# Substitutions in a minibinder against a BrnT family toxin

The starting design is a 94-residue minibinder that lays a sheet against a helix of its target, a BrnT family toxin from Alphaproteobacteria.

Target sequence: MKIAFDPAKDASNIAKHGLSLGGFHGFDTDVVAIVDDRFDYGETRFQARGRINGIGYCVIYVETDEGVRVISVRRAHDKEMRRYE

Starting design: MIYYNDEYIVFSAFYKEDGKYYKYSIIFDLDGKLIEEDVREIDEEDVEFLKKQFKKLKNVHAPFYEIKKKDVKKLKEKAKEAVKNGDYRDIIIQ

Here is the predicted structure of the unmutated complex.
Amino acid sequence: MKIAFDPAKDASNIAKHGLSLGGFHGFDTDVVAIVDDRFDYGETRFQARGRINGIGYCVIYVETDEGVRVISVRRAHDKEMRRYE
Amino acid sequence: MIYYNDEYIVFSAFYKEDGKYYKYSIIFDLDGKLIEEDVREIDEEDVEFLKKQFKKLKNVHAPFYEIKKKDVKKLKEKAKEAVKNGDYRDIIIQ
Repeated sequence: MKIAFDPAKDASNIAKHGLSLGGFHGFDTDVVAIVDDRFDYGETRFQARGRINGIGYCVIYVETDEGVRVISVRRAHDKEMRRYE
Repeated sequence: MIYYNDEYIVFSAFYKEDGKYYKYSIIFDLDGKLIEEDVREIDEEDVEFLKKQFKKLKNVHAPFYEIKKKDVKKLKEKAKEAVKNGDYRDIIIQ
């Protein structure tokens, strides 16, 4: 699986959430992906929530031929995580 | 916070209003083009998380600012001028 990202989205994610998209290498556990249909992005985006070293995150991504392109990564607190675990 | 690399320059600060925390951020490219400007409410716990993240991220050169809401316009004007002049490494935000 190849994980890619747009540098502009990386700068935005750092500004918004304090996390580099380049630092995401996958969750520690299997997760369920949900289509992100909050807006028409011109592409199919997915959201997935999972844990990395016990800390919950929500990742927005697009599937590519070689893996995924990460759009955003943010902290997902335990209340949010329970709704999806 | 001041973050920059070979493509983008980010300025970010926290402020408190009516008992709630907010995070302001603004992003320029190296030519001074405004890429993004954002304000969002954040929890106090997220303020502490962001402080820690900004201290350890590569290319963060000033990891924490807390300002008053009335100073957001001042931050924006200082940021624009610093990008125009190439002086963003030396910005001091009160």

The binder's Y3, Y8, V10 and I27 cover the target helix from P7 to A15, while its K23, E36 and R40 surround target K16. The binder's first helix reaches target H17, G18, L19 and H77.

All structures and binding outcomes here are computed rather than measured. Each round alters the template, meaning the best design so far.

## Round 1

What follows from Y to D at position 8 and L to N at position 57?

Result: Predicted affinity is lower, and the template stays. Binder Y8, on the second strand, covers target P7, A8 and A11, while loop residue L57 rests against target I14. Small polar groups probably suit these nonpolar surfaces poorly, though the variant cannot be placed reliably.

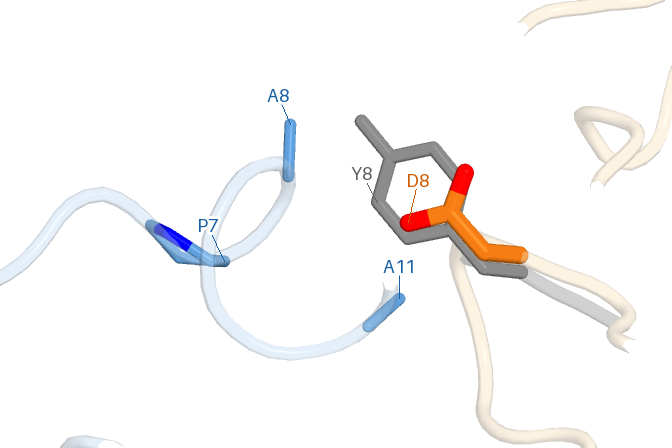
Y to D at position 8, with the old side chain gray, the new one orange, and target P7, A8 and A11 blue. Dashes in these pictures mark polar contacts in a single prediction; the text follows the consensus of the predictions, so the two can differ.

## Round 2

How do D to Q at position 46 and Q to F at position 53 fare?

Result: The pair is computed to be strongly unfavorable. In the template's first helix, D46 hydrogen-bonds to target H77, and Q53 to the backbone of target G18. Losing a charge and a bonding amide may explain this, but the variant's pose is uncertain.

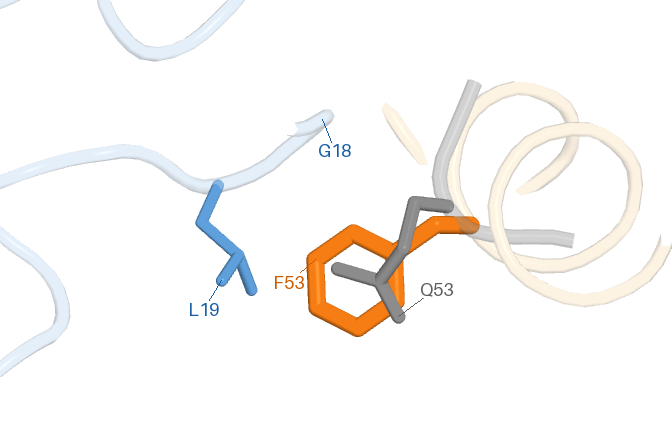
Q to F at position 53, overlaid on the template's pose beside target G18 and L19.

## Round 3

What happens with E to Q at position 36 and L to F at position 57?

Result: Predicted affinity is much lower, with no dependable pose. Binder E36, on the fourth strand, hydrogen-bonds to target S12 and forms a salt bridge with target K16. Neutral glutamine cannot keep that bridge, and phenylalanine may fit poorly against target I14.

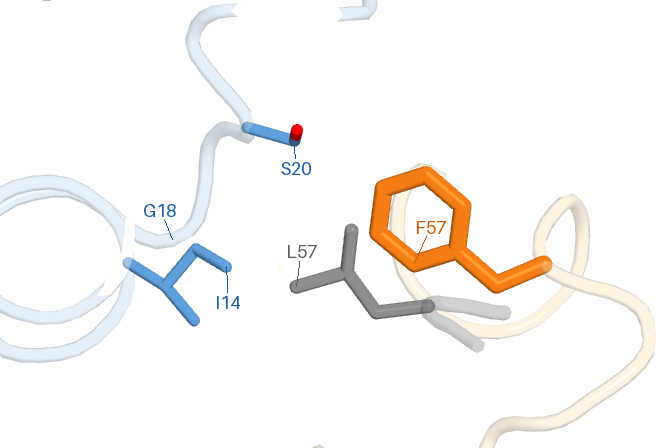
L to F at position 57, near target I14, G18 and S20.

## Round 4

What comes of M to L at position 1 and Q to K at position 53?

Result: These are computed to be highly unfavorable. Binder M1 has no lasting target contact, so suspicion falls on replacing Q53, which bonds to target G18, with a longer, charged residue. The variant's placement is too uncertain to confirm this.

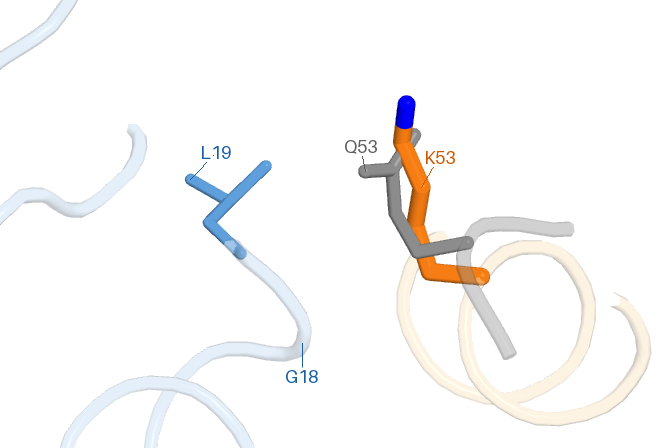
Q to K at position 53, beside target G18 and L19.

## Round 5

How does the design respond to V to Y at position 10 and R to Y at position 40?

Result: Predicted affinity is lower. Binder V10 meets target A15, where a large ring may lack room. Replacing binder R40 removes a positive charge near target K16, yet the pair brings no net benefit and yields no trustworthy pose.

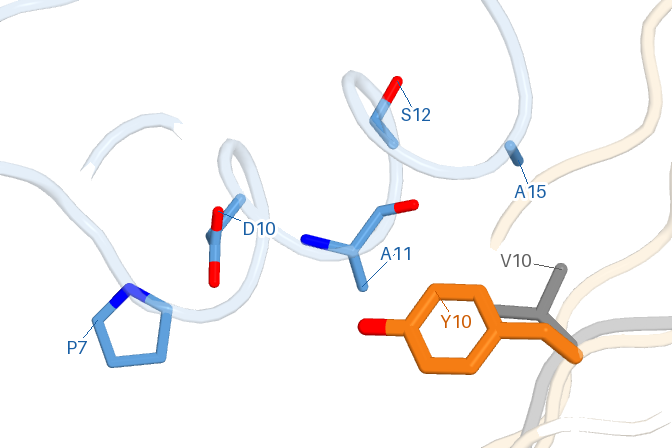
V to Y at position 10, overlaid on the template's pose near target A11, S12 and A15.

## Round 6

What is the effect of D to M at position 46 and L to I at position 57?

Result: The combination is computed to be unfavorable. Methionine gives up the carboxylate that bonds to target H77, and isoleucine reshapes the contact with target I14. Either could matter, and the variant's position is unresolved.

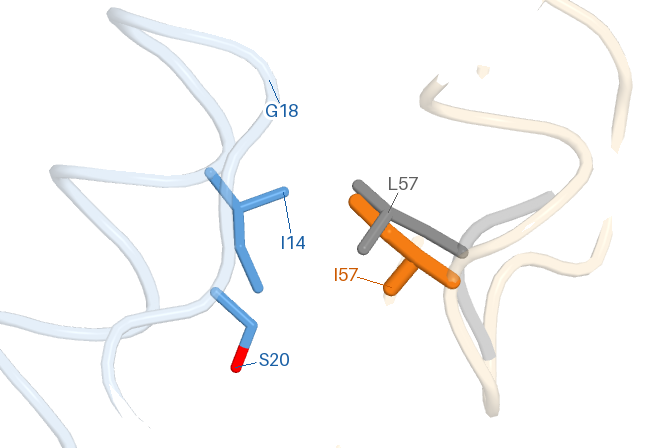
L to I at position 57, near target I14, G18 and S20.

## Round 7

What follows from N to S at position 5 and F to W at position 54?

Result: Predicted affinity is higher, and both substitutions enter the template. Binder F54, in the first helix, simply lies against target G18, whereas tryptophan has a ring NH and hydrogen-bonds to that glycine's backbone. Binder Y3, K23 and S25 also gain hydrogen bonds. Loop position 5 makes no persistent contact either way, so W54 is the likelier contributor, though it is not tested alone.

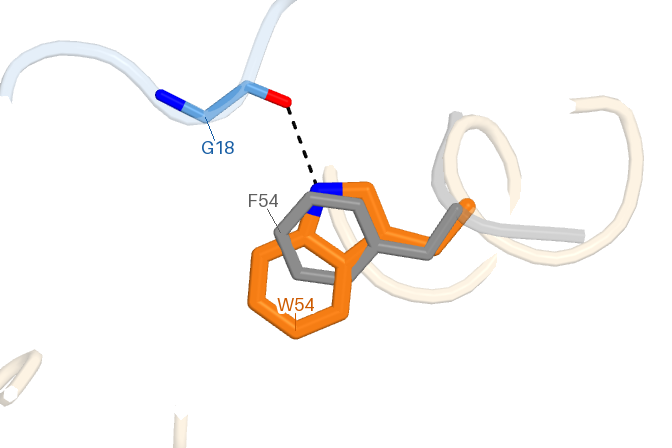
F to W at position 54 beside target G18, with the old binder overlaid on the new pose.

## Round 8

How do D to N at position 38 and V to S at position 60 fare?

Result: Predicted affinity is far lower, and no reliable pose emerges. Binder D38 only grazes target A15 and K16, and loop residue V60 has no stable target contact, so the contacts do not explain a loss this large.

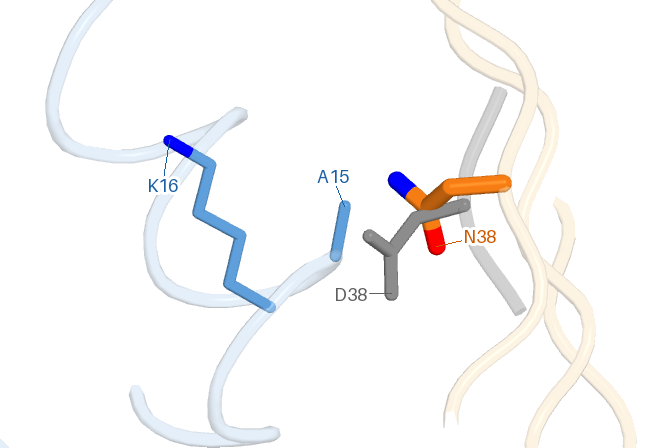
D to N at position 38, overlaid on the template's pose near target A15 and K16.

## Round 9

What happens with Y to W at position 3 and L to I at position 50?

Result: The pair is computed to be favorable and is carried forward. On the binder's first strand, W3 gives up tyrosine's hydrogen bond to target D10 but covers A11 as well as I14. Binder position 50 moves its contact from target G18 and L19 to H17, and binder E45 now reaches target H77. Broader nonpolar coverage of the helix plausibly outweighs the lost bond.

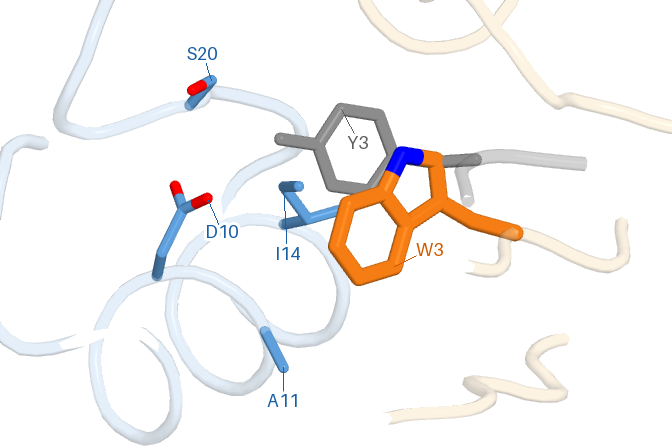
Y to W at position 3, among target D10, A11, I14 and S20.

## Round 10

What comes of Y to F at position 8 and R to Y at position 40?

Result: Predicted affinity is much lower. Binder Y40 leaves target K16 for H17 and R74, hydrogen-bonding to the histidine, and the pose shifts. Binder F8 meets target A8 and K9, abandoning P7 and A11, while binder W3 loses target I14. The new bond seems to come at the cost of the fit along the helix.

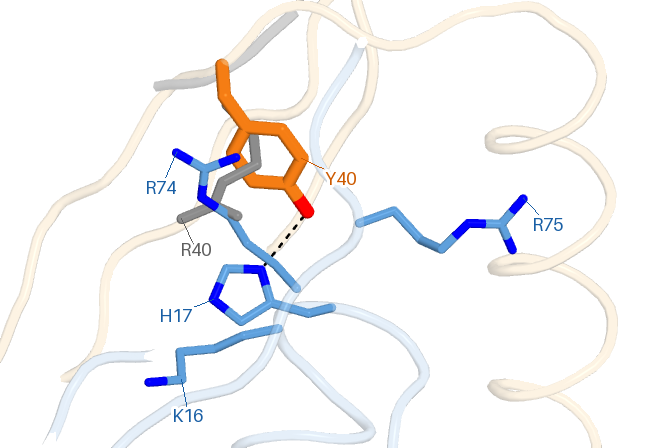
R to Y at position 40 near target K16, H17 and R74, with the old binder overlaid on the new pose.

## Round 11

What if Y to F at position 8 comes with V to A at position 10?

Result: Predicted affinity is essentially unchanged, and the template stays. Binder F8 keeps target P7, A8 and A11, suggesting that the hydroxyl is dispensable and that Y40 was the main problem in round 10. The smaller binder A10 only brushes target A11 and A15, perhaps offset by gains such as a salt bridge from binder E36 to target K16.

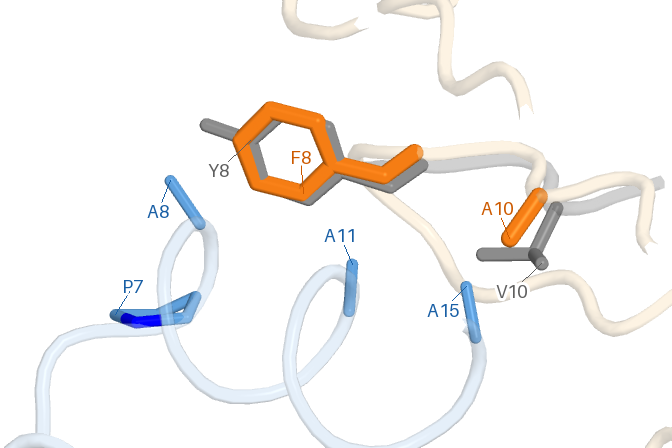
Y to F at position 8 and V to A at position 10, with target P7, A8, A11 and A15.

## Round 12

What is the effect of K to R at position 23 and I to V at position 27?

Result: Predicted affinity is higher, making this the template. On the third strand, binder R23 hydrogen-bonds to the backbone of target K16, where lysine bonded to that of A15. Binder I27 pressed against target A11 and S12, whereas V27 only skims the helix.

Binder S12 gains a bond to the backbone of target A15, binder E36 gains the salt bridge with K16, and binder R40 no longer holds its like charge near that lysine. The benefit may come from this resettling as a whole.

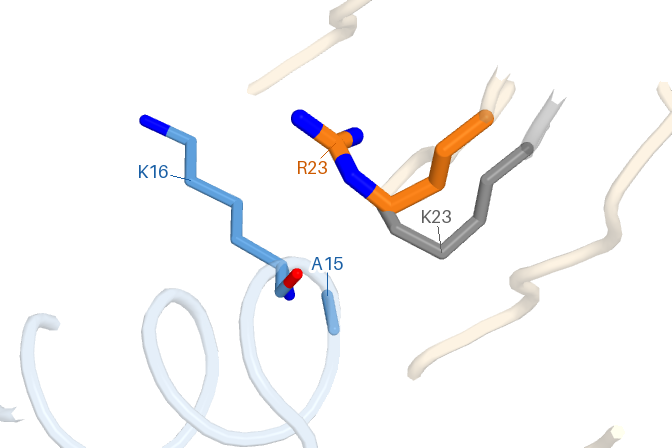
K to R at position 23, beside target A15 and K16.

## Round 13

How do Y to Q at position 8 and L to V at position 57 fare?

Result: They are computed to be strongly unfavorable. Glutamine removes the ring over target P7, A8 and A11, and valine has less reach toward target I14. As in round 1, lost nonpolar contact is a reasonable inference, without a dependable pose to check it.

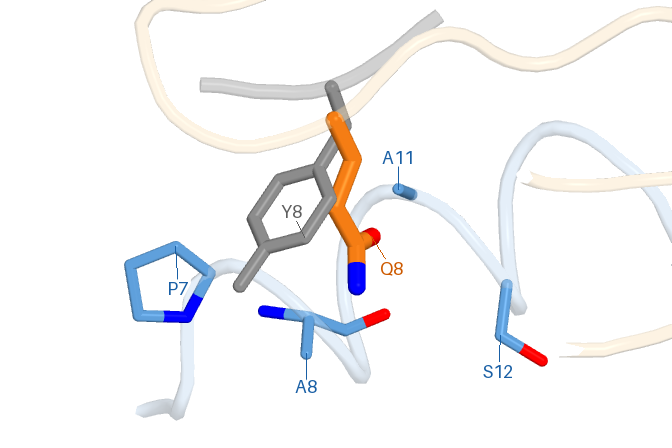
Y to Q at position 8, overlaid on the template's pose near target P7, A8, A11 and S12.

## Round 14

What follows from S to I at position 12 and R to K at position 89?

Result: Predicted affinity is lower. Binder I12, on the second strand, still touches target A15 but cannot make serine's hydrogen bond to its backbone. Position 89, in the binder's third helix, has no regular target contact with either residue, so the missing hydroxyl is the likelier cause.

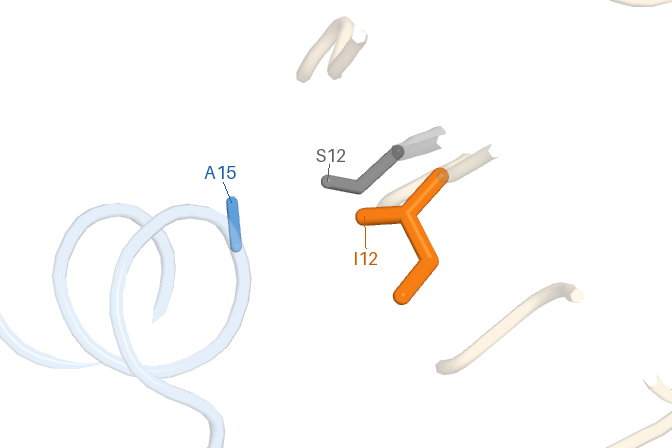
S to I at position 12, beside target A15.

## Round 15

What happens with D to Y at position 38 and Q to F at position 53?

Result: This pair is computed to be unfavorable. Binder Y38 touches target A15 as well as K16, and binder position 53 slides from target G18 and L19 to L19 and S20. Although binder R23 gains backbone bonds, binder S12 loses its hold on target A15. The rings may disturb a fit that suits smaller polar residues.

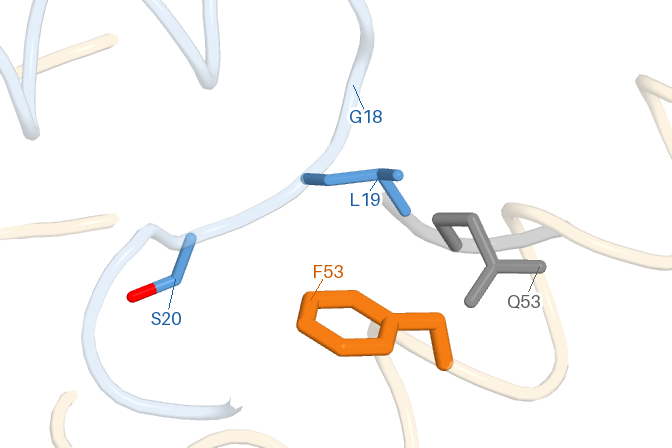
Q to F at position 53, near target G18, L19 and S20.

## Round 16

How does the design respond to S to N at position 25 and D to H at position 46?

Result: Predicted affinity is far lower. Binder N25 makes fuller contact with target A15 than serine does. Binder H46 still touches target H77 but bonds to the backbone of R75 instead, and binder E45 also loses its bond to H77. Leaving that histidine without its acidic bonding partners probably contributes.

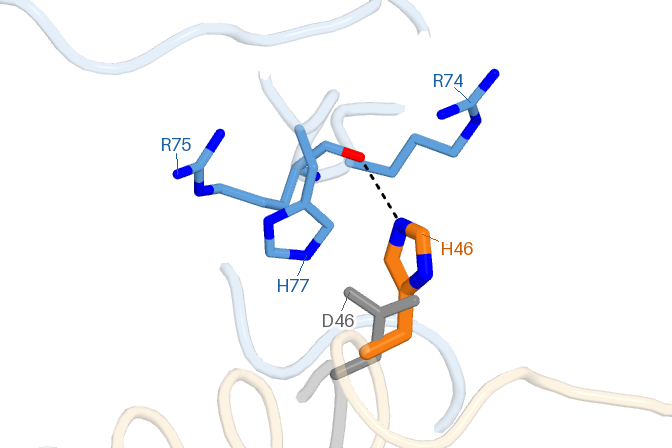
D to H at position 46, with target R74, R75 and H77.

## Round 17

What comes of S to I at position 25 and W to F at position 54?

Result: The substitutions are computed to be unfavorable. Binder I25 adds contact with target A15 and K16. Binder F54 stays against target G18 but lacks tryptophan's backbone hydrogen bond, which in this template goes to target I14. This agrees with round 7, although I25 may share responsibility.

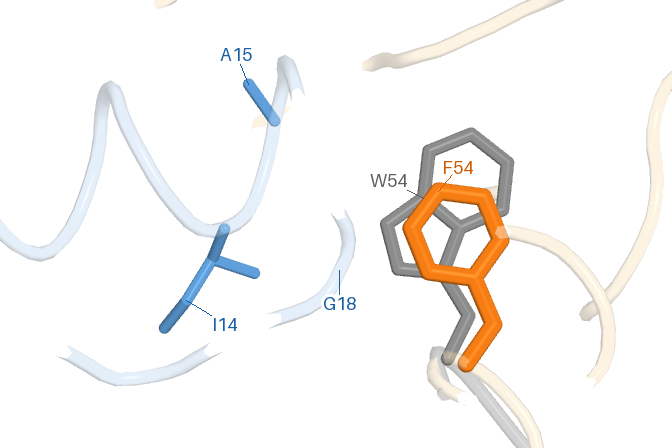
W to F at position 54, near target I14, A15 and G18.

## Round 18

What is the effect of R to L at position 23 and I to M at position 50?

Result: Predicted affinity is lower. Binder L23 keeps contact with target K16 but cannot bond to its backbone, while binder M50 meets target H17 as isoleucine does. Binder E45 also loses its bond to target H77. These losses appear to outweigh new hydrogen bonds from binder R40.

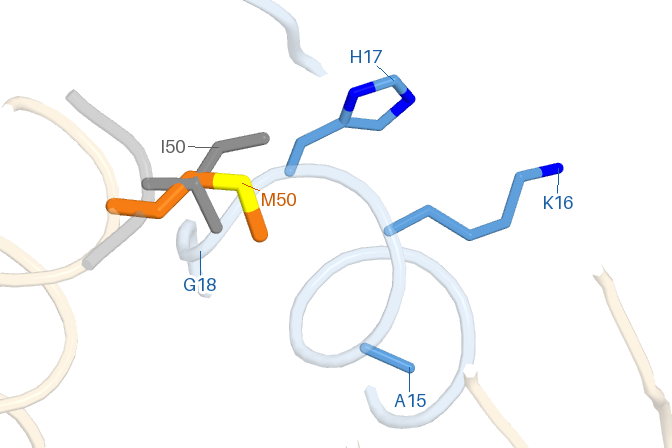
I to M at position 50, with target A15, K16, H17 and G18.

## What this target wants from a binder

The best design is the template from round 12, which carries the substitutions of rounds 7, 9 and 12. Its modelled interface is confident, and its predicted affinity is much higher than the starting design's.

Final design: MIWYSDEYIVFSAFYKEDGKYYRYSIVFDLDGKLIEEDVREIDEEDVEFIKKQWKKLKNVHAPFYEIKKKDVKKLKEKAKEAVKNGDYRDIIIQ

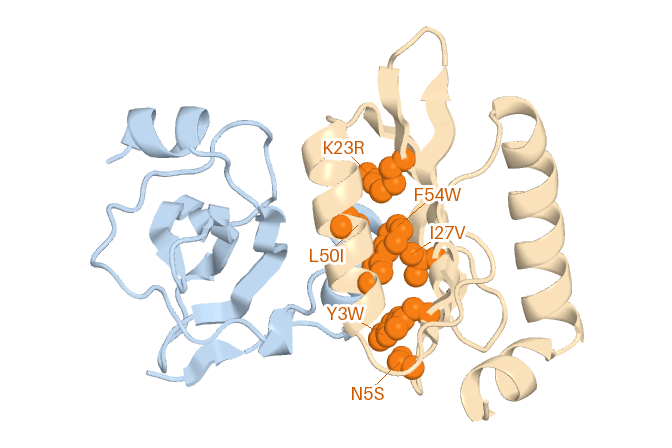
The final complex, with the target pale blue, the binder pale orange and side chains that differ from the start as orange spheres.

Because substitutions come in pairs, preferences at single positions are inferences. Along the target helix, the predictions favor nonpolar cover: tryptophan at binder position 3 over A11 and I14, an aromatic ring at position 8 over P7, A8 and A11, leucine at position 57 against I14, and isoleucine at position 50 against H17.

They also favor hydrogen-bond donors facing the target backbone from I14 to K16, supplied by binder W54, S12 and R23, with binder Q53 beside target G18 and L19. Acidic side chains are preferred at binder positions 36 and 38 near target K16, and at 45 and 46 near target H77.

The predictions disfavor removing those donors, replacing the acids at binder positions 36, 38 or 46, exchanging the ring at 8 for a small polar group, and placing bulky rings at 10, 38, 40 or 53.